Nanobody recognition of a Parabacteroides winged helix-turn-helix protein

The surface covered by this nanobody was a largely hydrophobic helical face and a neighbouring strand edge, flanked by charged side chains. It belonged to a winged helix-turn-helix domain-containing protein from an unclassified Parabacteroides.

Target sequence: MLTHEIGSNAGDVYTLLSQKGRLSIRKIGELTYKQESVIFLSLGWLLRENKIKITEQNGELVSEISYTTSDMYY

Starting nanobody: QVQLVESGGGLAKPGGSLRLSCVATGTFFIPLIMGWYRQAPGKDRELVAEIDIVGITNYADSVKGRFTISRDDAKNAVYLQMSDLKSEDTAVYYCNILALVKVGTEFEVYDYWGQGTRVTVSS

Co-folded model of the target and the binder:
Amino acid sequence: MLTHEIGSNAGDVYTLLSQKGRLSIRKIGELTYKQESVIFLSLGWLLRENKIKITEQNGELVSEISYTTSDMYY
Amino acid sequence: QVQLVESGGGLAKPGGSLRLSCVATGTFFIPLIMGWYRQAPGKDRELVAEIDIVGITNYADSVKGRFTISRDDAKNAVYLQMSDLKSEDTAVYYCNILALVKVGTEFEVYDYWGQGTRVTVSS
């Protein structure tokens, strides 16, 4: 139940980041029409899977796809 | 770092009520999932109830209809209203929070646990 809905929303956010690159929480909300709470939960899911990194820039949280050491060998 | 402070445990009679509170404090963090677990003597710790940042709840079958979880994001608090208490509810109750936390220049997801609050339901 909780995991199912999180996975779907997380996939949407990941796809957006793959298409647009680095985005702030606000911009993700504008582009997906998801509430901030849904976005945070989605980002938490993606972080736990090591698919993104989140940093703070100019007082805002920004997200982008993360590359691992294994990704570097391509 | 995030620290959790639980309160509200104690002694209750069967059919009675208690309200547990857990307040999270720390440097910038966002609680994603907040919940309550319990452990009776000689038993494994079990989930009682959880609530995510969207407001979706999940309850153990043994407490459905009797316990209600809620959260107050302004206070970073989670509550468990326990009603129609039974002797089987006797346990140490632990607050748990899964949170997005700043570590250096990046954010990570970590679990945090309270120290526990004892609930005793006298038969």
């Amino acid at each position: 139940m909780l995991t199912h809905e999180i996975g779907s929303n997380a996939g949407d956010v990941y796809t957006l980041l793959s298409q647009k690159g680095r985005l702030s929480i606000r911009k993700i909300g504008e582009l997906t029409y998801k509430q901030e709470s849904v976005i945070f939960l989605s980002l938490g899911w993606l972080l736990r899977e090591n698919k993104i990194k989140i940093t703070e820039q100019n007082g805002e949280l920004v997200s982008e796809i993360s590359y691992t050491t294994s990704d570097m060998y391509y | 770092q995030v620290q959790l402070v639980e309160s509200g445990g104690g002694l209750a009679k069967p059919g009675g009520s208690l309200r547990l509170s857990c307040v999270a404090t720390g440097t910038f963090f966002i609680p994603l999932i907040m919940g309550w677990y319990r452990q009776a003597p000689g038993k494994d710790r079990e989930l009682v109830a959880e609530i995510d940042i969207v407001g979706i709840t999940n309850y153990a079958d043994s407490v459905k209809g009797r316990f209600t979880i809620s959260r107050d994001d302004a206070k970073n608090a989670v509550y468990l209203q326990m009603s129609d208490l039974k002797s089987e509810d006797t346990a140490v109750y632990y607050c748990n929070i899964l949170a997005l936390v700043k570590v250096g220049t990046e954010f990570e997801v970590y679990d945090y646990w309270g120290q526990g609050t004892r609930v005793t339901v006298s038969s």

Numbering runs sequentially along each chain, following no antibody scheme. Initially, the binder's CDR1 and CDR2 loops gathered around target F40 and L41, while CDR3 reached from the helix to the strand. All structures and binding effects were computed predictions, presumably reasonable but never measured. Each variant was built on the template, the best design up to that point.

1. I33V/V109P altered binder I33, which grazed target L41, and V109, which rested against target G44, L47 and R48. Predicted recognition deteriorated sharply. P109 lost G44, and binder L100 left target F40, despite small gains elsewhere. Proline may have distorted CDR3.

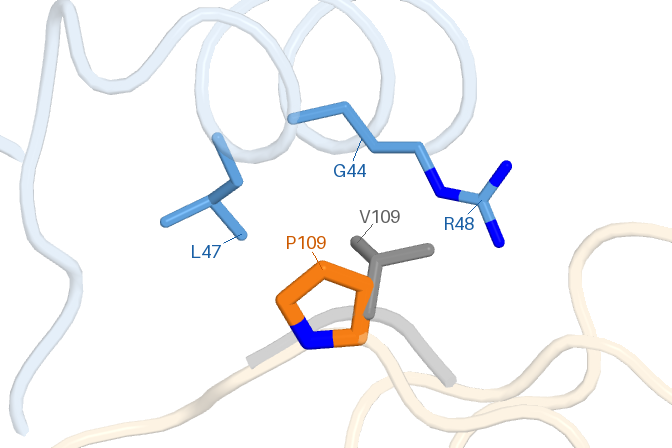
V109P beside target G44, L47 and R48, with the old side chain gray, the new orange and target residues blue. Dashes in these pictures mark polar contacts in a single prediction; a bond that most other predictions lack is treated as absent in the text.

2. F28L/E106D changed binder F28, which had no lasting contact, and E106, which brushed target K53, I54 and T55. This variant was expected to bind less well. D106 no longer reached K53, and binder V109 lost target R48. The shorter acid perhaps served the lysine poorly.

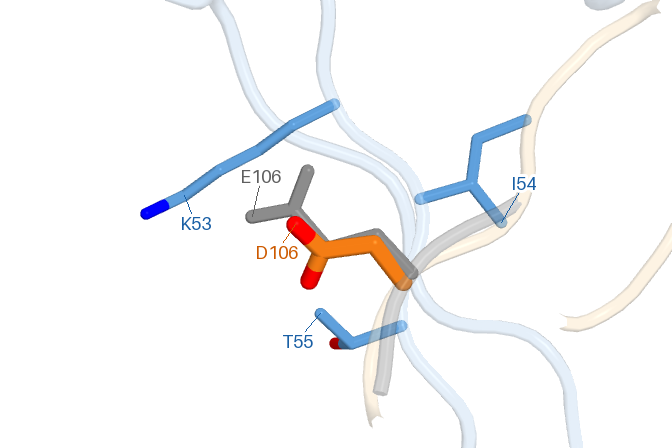
E106D beside target K53, I54 and T55.

3. L32I/F107H/V109T replaced binder L32, on target F40 and L41; V109, on the helix; and F107, which lay against target I54 and L61 and shared a backbone hydrogen bond with I54. Modelled binding was severely impaired. No reliable pose emerged, possibly because two hydrophobic contacts became more polar.

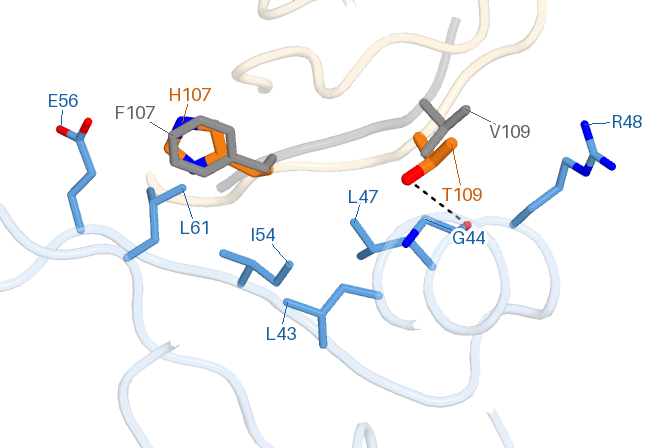
F107H/V109T among target G44, L47, R48, I54 and L61.

4. F28M/E106Y/V109F exchanged the binder's noncontacting F28, peripheral E106 and helix-bound V109. The model suggested much looser binding. The nanobody could not be placed with confidence; phenylalanine may have been too large for the space over target G44.

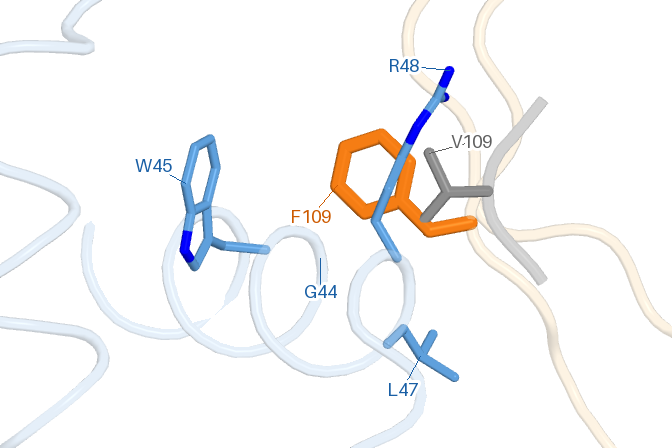
V109F beside target G44, W45, L47 and R48.

5. D52F/I53P/E106K changed binder D52, on target L41; I53, on target S37, F40 and L41; and E106, near target K53. Computed recognition fell steeply. The pose was uncertain, although proline could have bent CDR2, and the new lysine could have repelled K53.

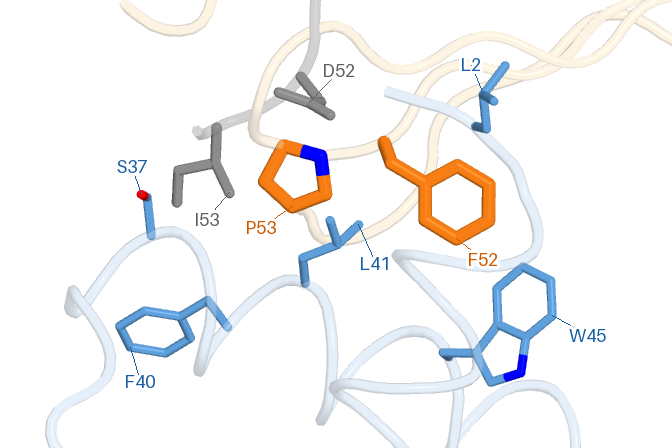
D52F/I53P near target L2, S37, F40, L41 and W45.

6. D52N/L98E neutralized binder D52, against target L41, and put an acid in place of L98, which only skimmed target R48. The variant was predicted to bind better and became the template. N52 kept L41, while E98 lay against R48 and formed a salt bridge with it. Both the new ion pair and the removal of charge beside a leucine plausibly helped.

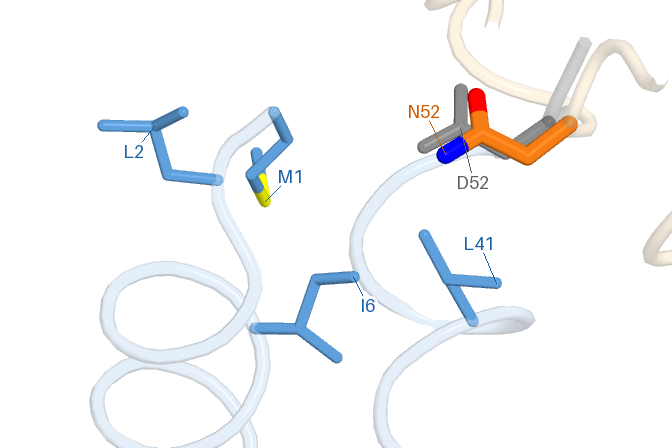
D52N near target M1, L2, I6 and L41.

7. V54L/E106V/F107Y altered binder V54, on target S37, V38 and L41; E106, now against target K53; and F107, on target I54, T55 and L61. The mutations greatly impaired predicted binding. L54 kept its partners, but V106 lost K53 and Y107 lost T55. Crowding at the helix or weaker strand packing may have contributed.

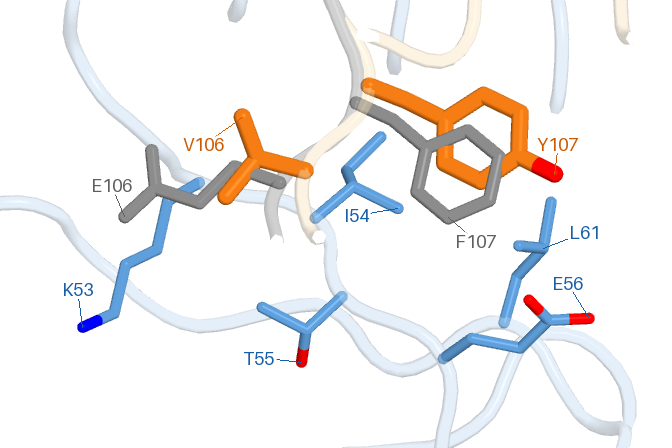
E106V/F107Y beside target K53, I54, T55, E56 and L61.

8. I30S/E106I/F107Y replaced binder I30, which leaned on target F40, together with the strand-contacting E106 and F107. Modelling pointed to far looser binding. No dependable complex resulted, perhaps because serine offered F40 too little nonpolar surface.

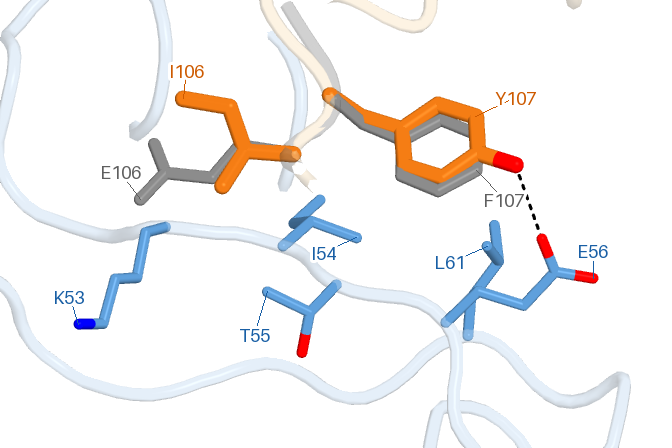
E106I/F107Y beside target K53, I54, T55, E56 and L61.

9. T105G/F107Y changed binder T105, in light contact with target I54, T55 and E56, and the strand-bound F107. Predicted recognition deteriorated. G105 retained those light contacts, and Y107 kept the backbone bond but lost T55. Glycine may have made the loop too flexible, though the contacts explained little.

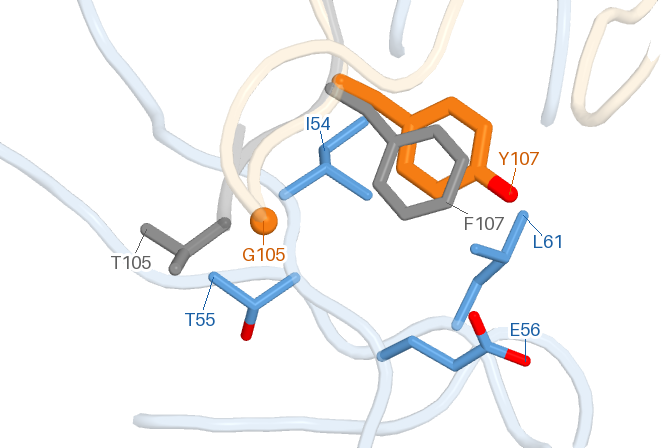
T105G/F107Y beside target I54, T55, E56 and L61.

10. F28Y/L32F modified the binder's noncontacting F28 and enlarged L32, which sat on target F40. This variant was expected to bind far worse. Its placement was unreliable, and an aromatic ring at binder position 32 may have crowded the helix.

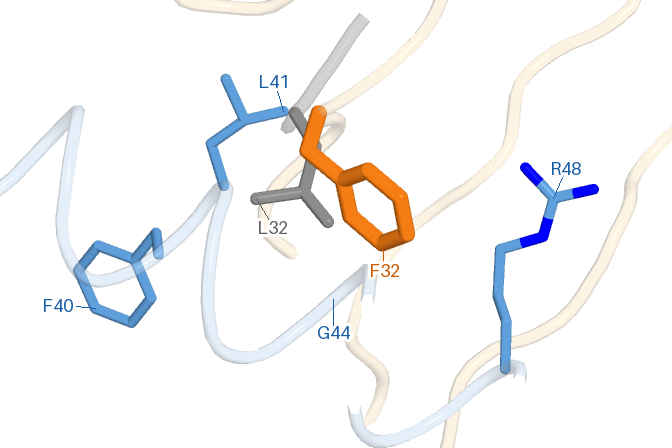
L32F near target F40, L41, G44 and R48.

11. I53T/F107R replaced binder I53, on target S37, F40 and L41, and F107, on the strand. Computed binding suffered heavily. No trustworthy pose was found, probably because polar groups suited these hydrophobic patches poorly.

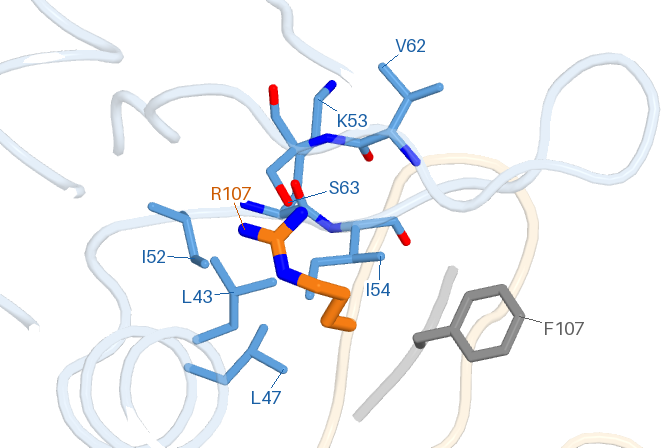
F107R, laid onto the earlier design's pose, near target L43, L47, I52, K53 and I54.

12. F28E/I30F charged the binder's noncontacting position 28 and enlarged I30, on target F40. The modelled complex suggested looser binding. F30 touched target F40 and L61, but binder I53 lost F40, and E28 approached target E56. Repulsion between the acids, or displaced packing, could have outweighed the added contact.

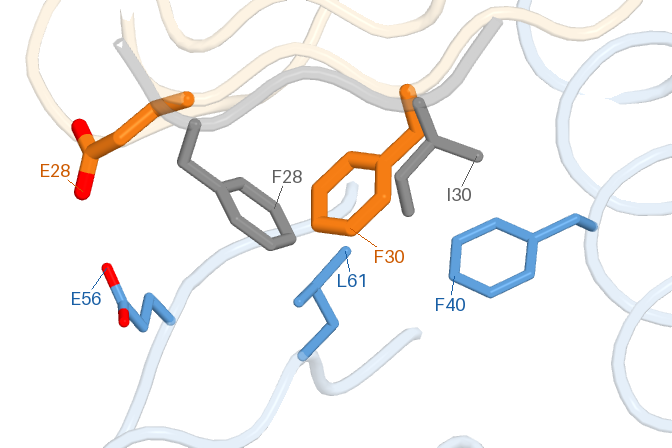
F28E/I30F near target F40, E56 and L61.

13. L32Q/F107Y changed binder L32, on target F40, and F107, on target I54, T55 and L61. Predicted recognition deteriorated greatly. The complex was poorly defined; an amide was presumably a bad substitute for leucine against the F40 ring.

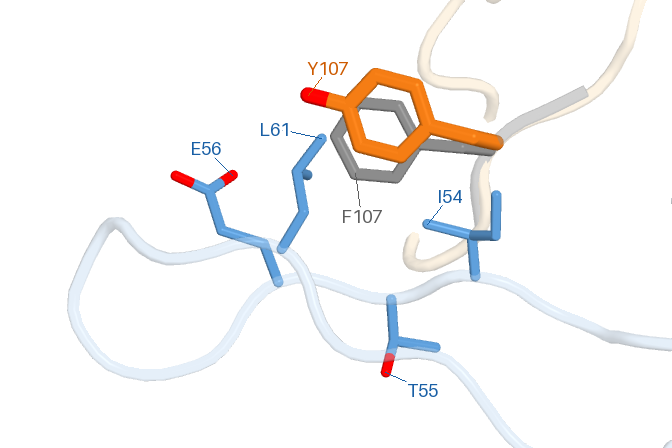
F107Y beside target I54, T55, E56 and L61.

14. I30V/E106M/D111Q altered binder I30, on target F40; E106, on target K53; and D111, salt-bridged to target R48. The variant was expected to bind about equally well, and the template stood. V30 and M106 kept their partners, whereas Q111 made no stable contact. Binder E98 may have made a second bridge to R48 dispensable.

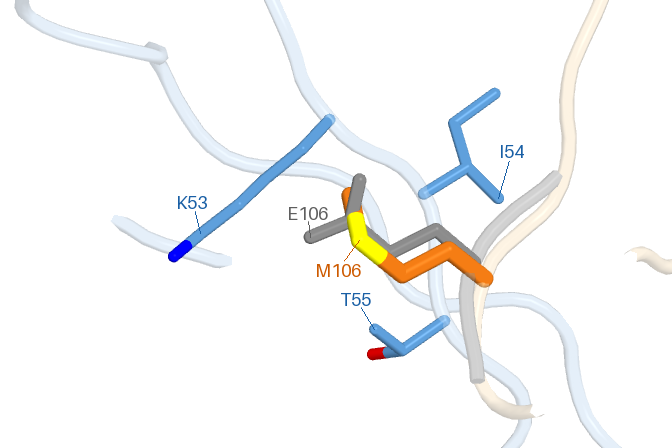
E106M beside target K53, I54 and T55.

15. F28V/V54A/F107Y replaced the binder's noncontacting F28, its strand-bound F107, and V54, which lay on target S37, V38 and L41. The mutations boosted predicted binding and were carried forward. V28 stayed out of contact, A54 merely brushed S37 and L41, and Y107 retained target I54 and L61 and the backbone bond. No new contact explained the gain, but alanine perhaps let CDR2 settle more comfortably.

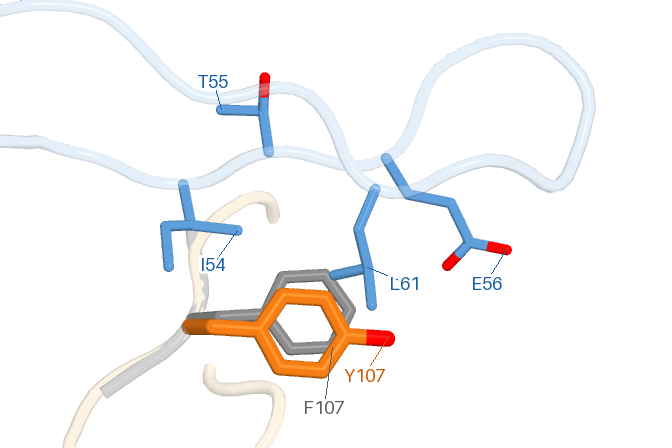
F107Y with target I54, T55, E56 and L61.

16. I30L/I53L/I56G exchanged three binder isoleucines: I30, on target F40; I53, on target S37, F40 and L41; and I56, on target L2. The model indicated tighter binding, and this variant became the template. L30 kept F40, L53 kept S37 and L41, and G56 grazed target M1 and T3. Binder F29 and A54 gained target L61 and M1, respectively, suggesting that the loops had reseated.

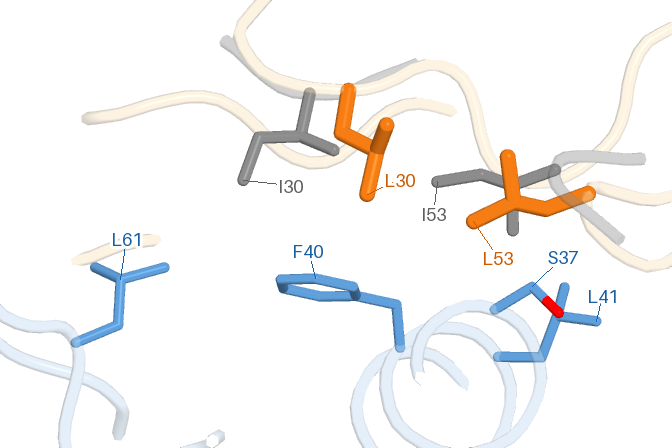
I30L/I53L near target S37, F40, L41 and L61.

17. L53I/A54I/E106I changed binder L53, on target S37 and L41; A54, on target M1; and E106, which skimmed the strand. Computed recognition declined sharply. Binder I53 kept only S37, binder I54 met S37 and L41, and I106 lost target K53. Although binder Y107 gained target T55 and a hydrogen bond to E56, adjacent β-branched residues may have strained CDR2.

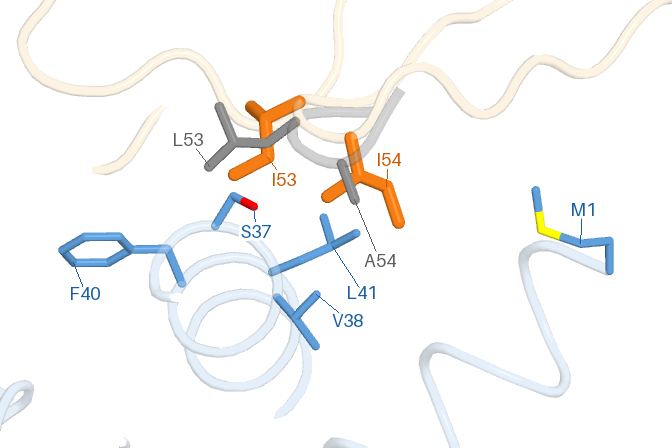
L53I/A54I near target M1, S37, V38, F40 and L41.

18. L53W/K102W/V109M enlarged binder L53, on target S37 and L41; K102, salt-bridged to target E56; and V109, on target G44 and L47. The variant was predicted to bind much worse. W53 traded L41 for F40, and W102 lost the bridge, only grazing target T55. M109 reached target R48, which binder E98 no longer lay against. Excess bulk and the missing ion pair were both plausible causes.

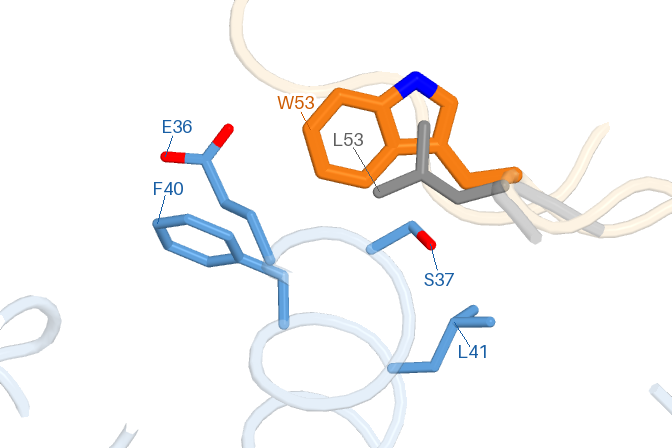
L53W near target E36, S37, F40 and L41.

The best design was variant 16, carrying F28V/I30L/D52N/I53L/V54A/I56G/L98E/F107Y. It was predicted to bind far better than the starting nanobody, through a confidently modelled interface.

Final sequence: QVQLVESGGGLAKPGGSLRLSCVATGTVFLPLIMGWYRQAPGKDRELVAEINLAGGTNYADSVKGRFTISRDDAKNAVYLQMSDLKSEDTAVYYCNIEALVKVGTEYEVYDYWGQGTRVTVSS

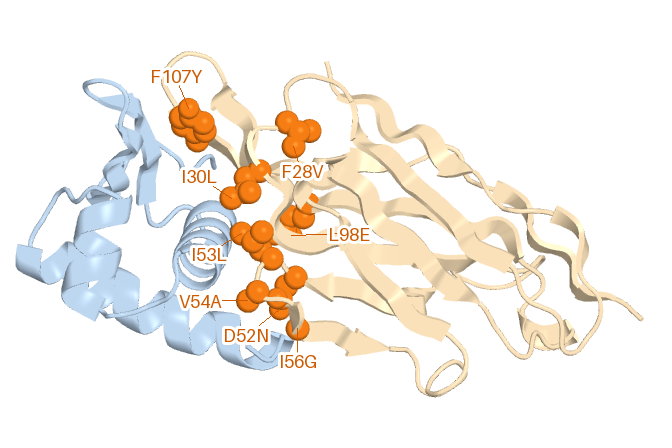
The final complex, with the target pale blue, the binder pale orange and side chains differing from the start as orange spheres.

Because mutations always came in groups, preferences at single positions remained inferences. Over the helix, the predictions favored medium-sized aliphatic side chains: binder L30, L32 and L100 on target F40, binder L53 on target S37 and L41, and binder V109 on target G44 and L47. Nearby, they favored a neutral amide at binder position 52 and small residues at 54 and 56.

At the strand, the preferred arrangement placed phenylalanine or tyrosine at binder position 107, against target I54 and L61 and backbone-bonded to I54. Complementary charges completed the site, with binder E98 facing target R48 and binder K102 facing target E56; binder D111 appeared optional once E98 was present. The predictions disfavored variants that replaced binder L32 or V109, enlarged position 54, introduced proline into the contact loops, brought an acid near target E56, or set strongly polar side chains against the hydrophobic patches.